Mutating a minibinder against a Lactobacillaceae HIT-like protein

The binder covers a mixed surface on its target, a HIT-like protein from Lactobacillaceae: a largely hydrophobic helix and loop near the N-terminus, and a neighboring area of strands and loops bearing histidines and other polar groups. All structures and outcomes here are computed, and none has been checked by experiment.

Target sequence: MDIFDKIIAGEIPSYKVYEDEDVLAFLDISQVTPGHTLVVPKKNVDNIFDYDEDTAKKVLLKLPVIARAIKASDDKITGLNIQSNNGPSAGQTVIHSHWHLIPRYDDDNLNSVLAPTIDNSAHFSSEQYQAIADSIASQF

Starting minibinder, 85 residues: GISPAMARIVAALLAEAEEILRSYKRILQDERTFLHQFITFARHTLEKAETEESTPEEAERADRETEEIVEQFRRLARKVRERNQ

Structure prediction before any mutation:
């Protein structure tokens, strides 16, 4: 039983945005930007590596619906970042899958904070790119 | 509600969570999410303990459930402190 399970059960309060039988969406208190929302599956699944086809359909199909509602709520919203942290090296803290939907505003000045600025292309030859691509492609 | 002993632990950890958010710069996005949710959880849990009566069985179950979240906080707090040394 994790902290998102308690929010889903209504055992601690939240600012709900959307709810159906499969997902709960509520405000992230940190509010990286106004409207920053978490979308959480009601099924306790750790992260994307544990999504089966049924879970993926139930959760991922809701993201555009919720994203459109966020954008529609304020005409100053001109963009949206969707982020999920999967595993400890990616900074996943609660082991219950969740998706950050972060509204973007023209004047928010967050591109250098929210988007990676690291460019390692100088370290890679075309052969190294191909080897990486082949290694991943071989897992299907 | 939780027992008085667990309430003292939760109150101390609530103060610690607030201090972490105030004092440390290198906190990851998901860690901030958890810290704020833990603060909400802690405040709500302490308020319930002060305003609601519970049977011994209810208090014991609440303590067990609370301890799971307390352990998650302790692991996070260790990680954040180590990163900011």

The binder meets the target mainly through helix 2, with further contacts from helix 3. Each trial mutates the incumbent, the best design so far, and is judged against it.

Trial 1. Is binding to the target worse or better with Q37→N and F38→Y, both in helix 2?

Prediction: Neither; about the same. Binder Q37 rests against target I3 and I7, while the shorter asparagine reaches only I3. Position 38 grazes target I3 with either ring, and binder T33 picks up target F4. These small shifts may offset one another. The starting design remains the incumbent.

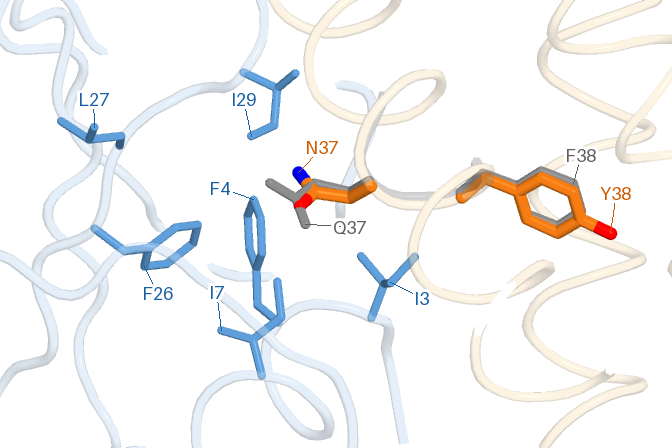
Q37→N and F38→Y near target I3, F4 and I7, with old side chains gray, new ones orange and target residues blue. The close-ups each come from a single predicted structure, whose polar contacts are dashed; the text goes by what most predictions agree on, which may be fewer bonds.

Trial 2. Do F38→R in helix 2 and E65→A in helix 3 make this a better or a worse binder?

Prediction: A much worse binder. Binder F38 only brushes target I3, while E65 forms a salt bridge with target K6, close to the like-charged target E11. The variant cannot be placed reliably, so its contacts are unknown. Losing the bridge and bringing a charge near a hydrophobic patch are both plausible causes.

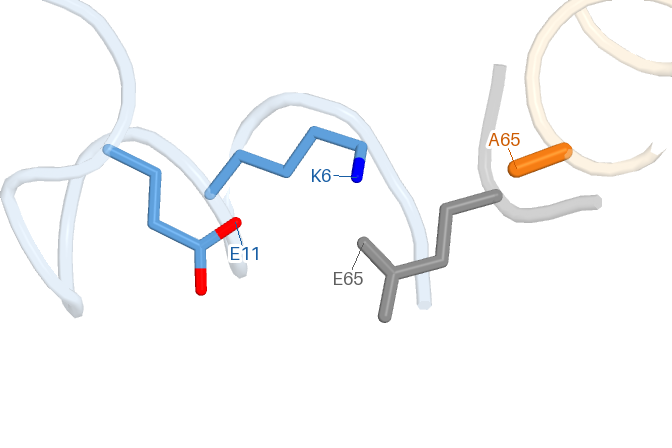
E65→A with target K6 and E11.

Trial 3. What is the effect on binding of F41→V in helix 2?

Prediction: Negative. The binder's phenylalanine lies against target I3, K6 and I12. Valine keeps both isoleucines but misses K6, and the salt bridge from binder E65 to that lysine also disappears. The large ring may both cover the patch and hold the lysine in place.

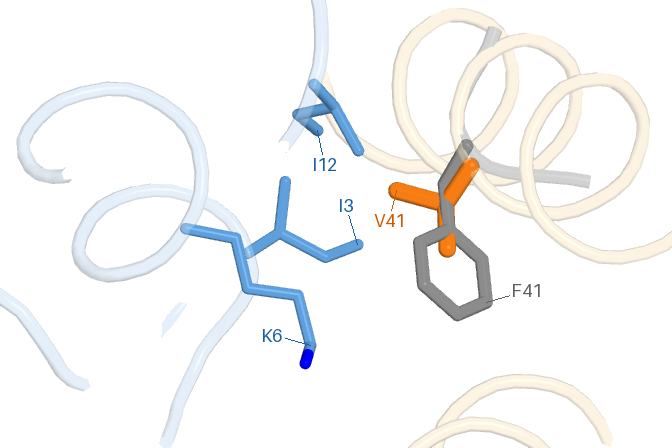
F41→V with target I3, K6 and I12.

Trial 4. Is the variant with E31→L in helix 2 an improvement on the incumbent?

Prediction: No, a large step backward. Binder E31 makes only glancing contact with target T93, yet with leucine there is no dependable model of the complex. The contacts do not explain this loss.

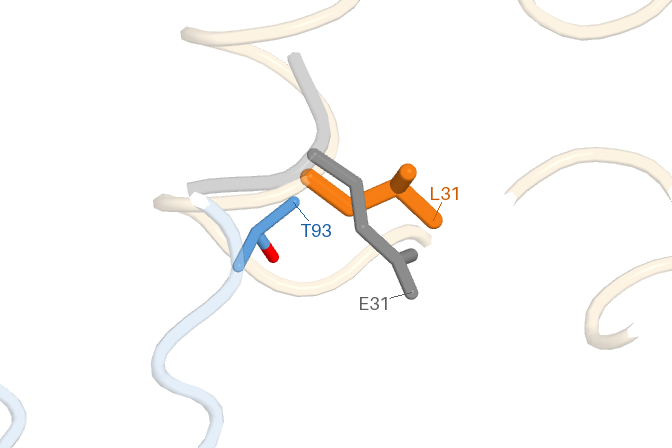
E31→L beside target T93.

Trial 5. How do T33→K and Q37→Y, both in helix 2, rate as changes to binding?

Prediction: Very harmful, most likely. Binder T33 hydrogen-bonds to target D28, and Q37 touches target I3 and I7. Lysine might seem a natural partner for the aspartate, but no convincing bound arrangement emerges. Either larger side chain could be crowding the interface.

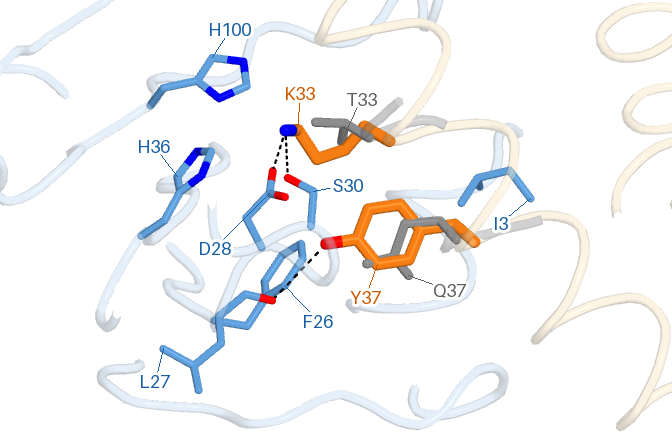
T33→K and Q37→Y with target I3, F26, D28 and H100.

Trial 6. Is binding worse or better with A59→R and Q72→E in helix 3?

Prediction: Neither; essentially unchanged. Binder position 59 has no lasting contact with the target in either form. Q72 skims target D2, and glutamate skims D2 and I3, probably too lightly to matter. Neither mutation is kept.

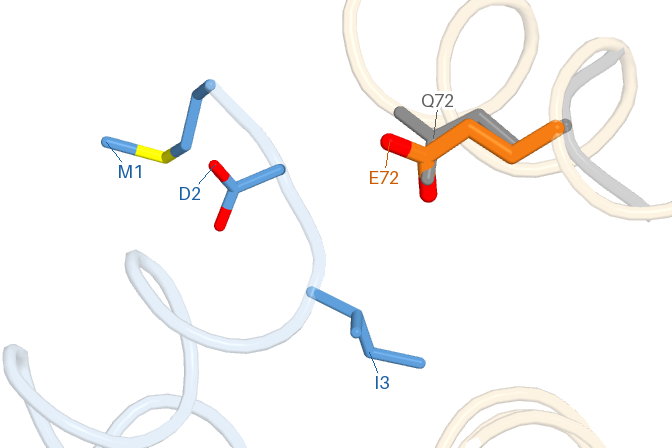
Q72→E near target M1, D2 and I3.

Trial 7. Do I9→A in helix 1 and Q37→M in helix 2 yield a better or a worse binder?

Prediction: A better binder. Where glutamine meets target I3 and I7, methionine also reaches F4 and F26. Binder T33 gains contact with target L38, and binder Q72 gains a hydrogen bond to the backbone of target T93. A flexible, nonpolar side chain suits the hydrophobic patch, and position 9 has no steady contact before or after, so M37 is the likelier cause, though it is not tested alone. Both mutations enter the incumbent.

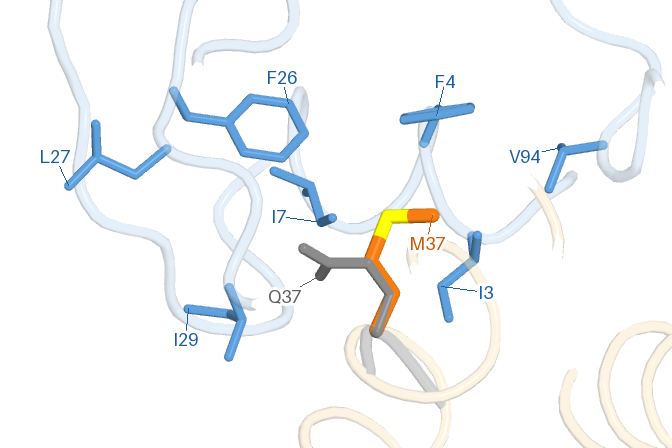
Q37→M among target I3, F4, I7 and F26.

Trial 8. What is the effect on binding of T33→N and H44→M in helix 2?

Prediction: Strongly negative. Asparagine preserves the hydrogen bond to target D28 but loses L38. Binder H44 hydrogen-bonds to the backbone of target E11 and leans on I12 and P13; methionine touches E11 and I12 but cannot make that bond. Binder D30 also loses its bond to the target T93 backbone, and binder M37 loses target F26. Either mutation could be unseating the helix.

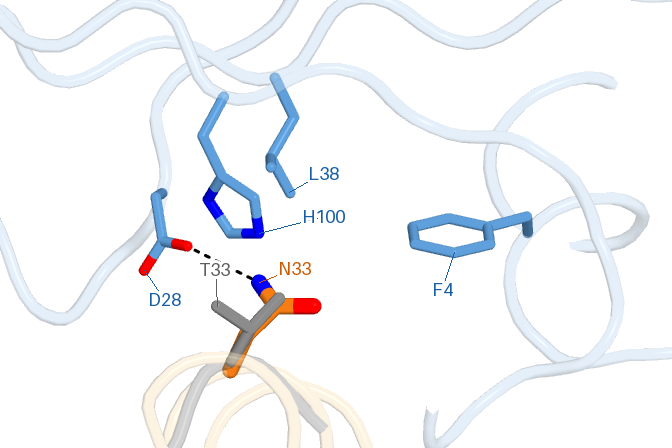
T33→N with target F4, D28, L38 and H100.

Trial 9. Does Q72→L in helix 3 improve on the incumbent?

Prediction: Yes, an improvement. Glutamine's hydrogen bond to the backbone of target T93 gives way to leucine nestling against target V94. Binder D30 loses its own bond to that backbone too. Covering the valine seems worth more than these bonds, perhaps because water competes for polar partners at the rim. L72 is carried forward.

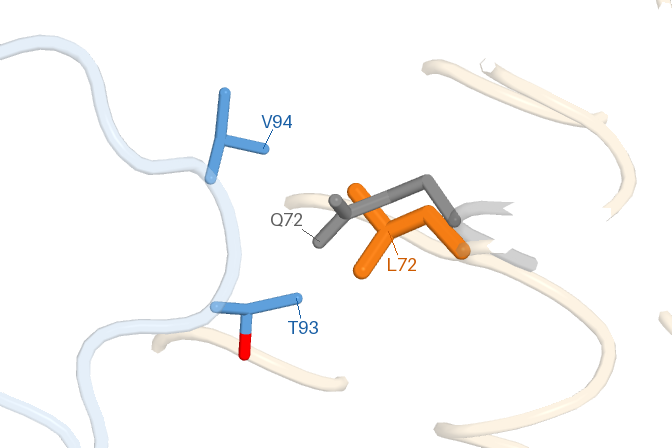
Q72→L beside target T93 and V94.

Trial 10. How do D30→Y in helix 2 and E65→P in helix 3 rate for binding?

Prediction: Very harmful, most likely. Binder D30 hydrogen-bonds to target N85, H98 and H100, and E65 pairs with target K6. The variant has no trustworthy placement. Tyrosine may be too bulky for the polar site, while proline removes the charge and tends to break helices, so either could be responsible.

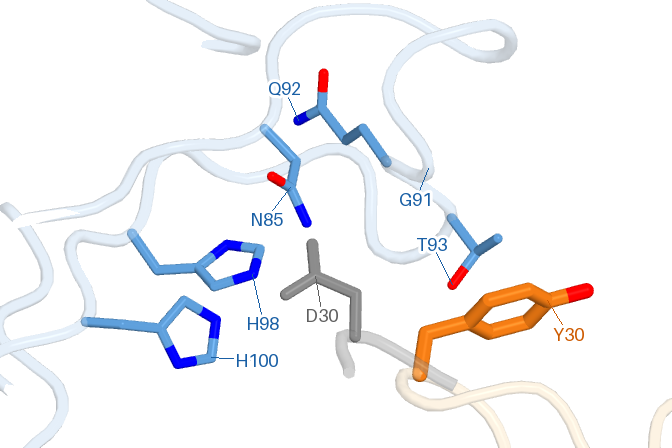
D30→Y among target N85, H98 and H100.

Trial 11. Is binding worse or better with T33→R in helix 2?

Prediction: Much worse. Threonine bonds to target D28 and fits against L38, whereas arginine leaves the binder without a reliable bound position. Since the lysine and asparagine variants also fare badly, albeit alongside other mutations, this site appears to favor threonine's compact, branched shape over a complementary charge.

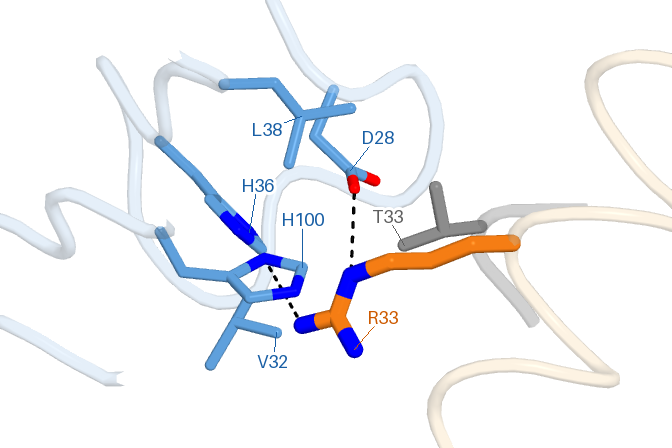
T33→R with target D28, L38 and H100.

Trial 12. Do Q29→L and T40→V in helix 2 turn this into a better or a worse binder?

Prediction: A better binder. In the incumbent, Q29 touches target H100 but no longer shows its initial hydrogen bonds to target Q83 and N85. Leucine lies against both Q83 and H100. At position 40, valine keeps threonine's contact with target P13, swapping a hydroxyl for a methyl beside that nonpolar ring. Either mutation may spare the cost of burying an unpaired polar group, and both are kept.

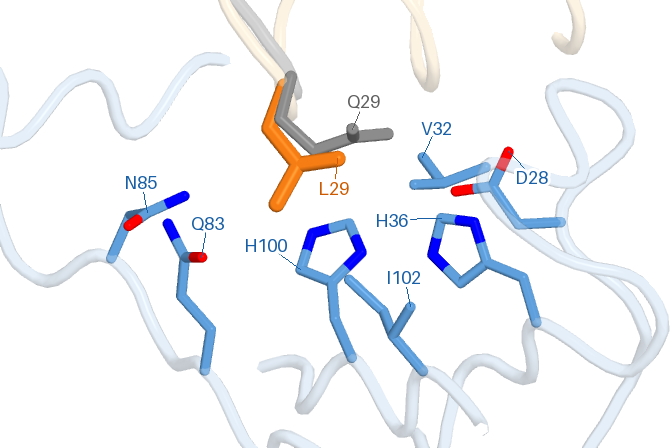
Q29→L with target Q83, N85 and H100.

Trial 13. What does E65→D in helix 3 do for binding?

Prediction: Neutral. The shorter aspartate still forms the salt bridge with target K6 and still sits near target E11, suggesting that charge matters more than length here. Binder R32 loses touch with target S30 at little apparent cost. The incumbent keeps E65.

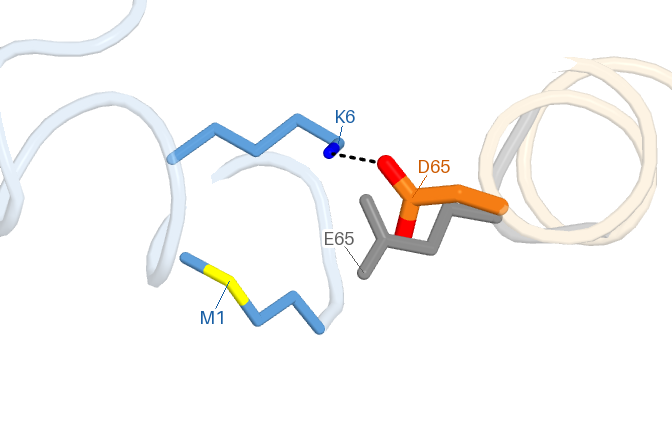
E65→D near target M1 and K6.

Trial 14. Is the variant with D30→L in helix 2 and L76→P in helix 3 an improvement on the incumbent?

Prediction: No, a long step backward. Leucine cannot supply the hydrogen bonds from binder D30 to target N85, H98 and H100. Binder L76 hardly reaches target T93, but proline there could distort the helix. The modelled complex is too uncertain to show new contacts, and the two effects cannot be separated.

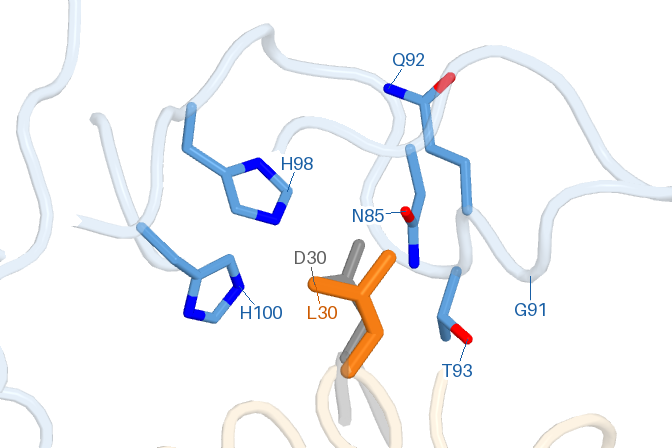
D30→L among target N85, H98 and H100.

Trial 15. How does L28→I, in the loop before helix 2, rate as a change to binding?

Prediction: Neutral, most likely. Isoleucine settles against target G91, which leucine only grazes. Binder D30 regains its bond to the target T93 backbone and binder T33 meets target H100, while binder R32 loses target S30. The added contacts bring no clear benefit, and L28 stays.

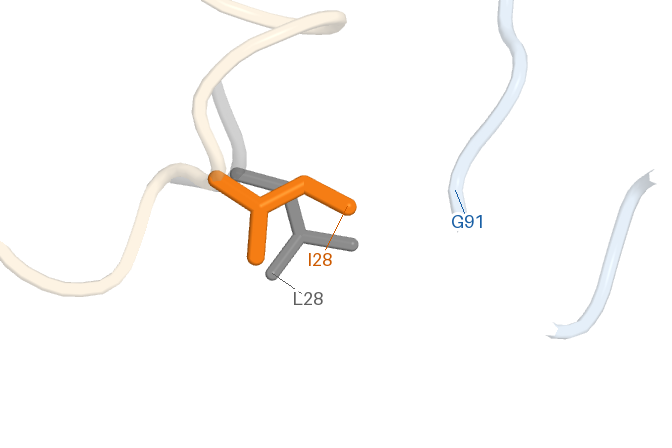
L28→I beside target G91.

Trial 16. Is binding worse or better with F34→Y in helix 2?

Prediction: Neither; about the same. Both rings sit against target I3, T93 and V94, and the added hydroxyl finds no hydrogen-bond partner on the target. The shared ring probably does the work. F34 is retained.

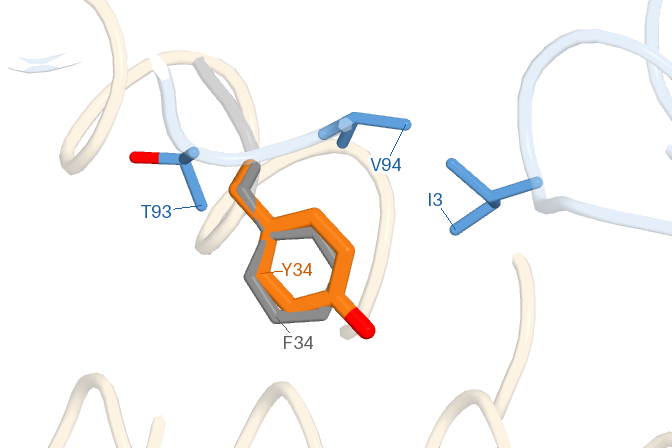
F34→Y with target I3, T93 and V94.

Trial 17. Do L29→R and M37→A in helix 2 make a better or a worse binder?

Prediction: A far worse binder. Arginine keeps leucine's contacts with target Q83 and H100, adding a hydrogen bond to Q83 and contact with I102. Alanine, however, retains only I3 of methionine's target partners I3, F4 and I7. Binder T33 trades target L38 for F4, and binder R32 and L72 lose target S30 and V94, respectively. Lost hydrophobic packing is a likely explanation, though the arginine may also contribute.

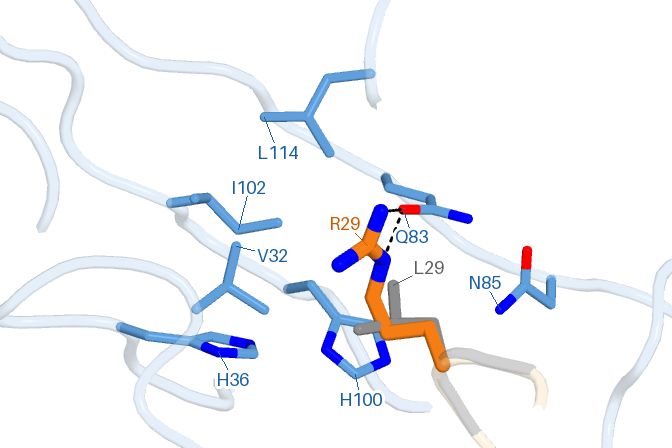
L29→R with target Q83, H100 and I102.

The best design overall is the incumbent from trial 12, carrying I9→A, Q29→L, Q37→M, T40→V and Q72→L. It is predicted to bind far better than the starting design, and its interface is modelled with confidence.

Final sequence: GISPAMARAVAALLAEAEEILRSYKRILLDERTFLHMFIVFARHTLEKAETEESTPEEAERADRETEEIVELFRRLARKVRERNQ

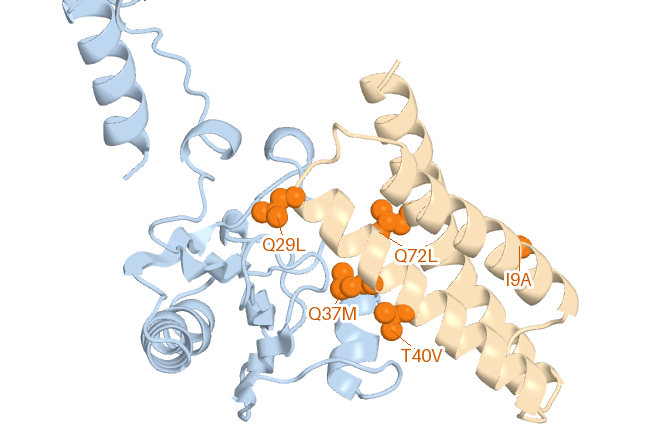
The final complex, with the target pale blue, the binder pale orange and side chains that differ from the start as orange spheres.

What does this target want from a binder? The predictions favor a few closely fitted polar groups surrounded by hydrophobic packing. On helix 2, that means aspartate at 30 for target N85, H98 and H100, threonine at 33 for target D28 and L38, and histidine at 44 for the target E11 backbone. On helix 3, either acidic residue at 65 serves target K6.

Around these, the predictions favor aromatic rings at binder positions 34 and 41 and methionine at 37 to cover target I3 and its neighbors. They also favor leucine at 29 against target Q83 and H100, valine at 40 against target P13, and leucine at 72 against target V94. The preferences at 29, 30, 37, 40 and 44 rest on paired mutations and are less certain.

The changes to avoid, by these predictions, are a larger side chain at binder position 33, a small one at 37 or 41, and leucine at 31 despite that position's slight contact. Replacing D30 or H44, removing the charge at 65 and putting proline in helix 3 also look risky.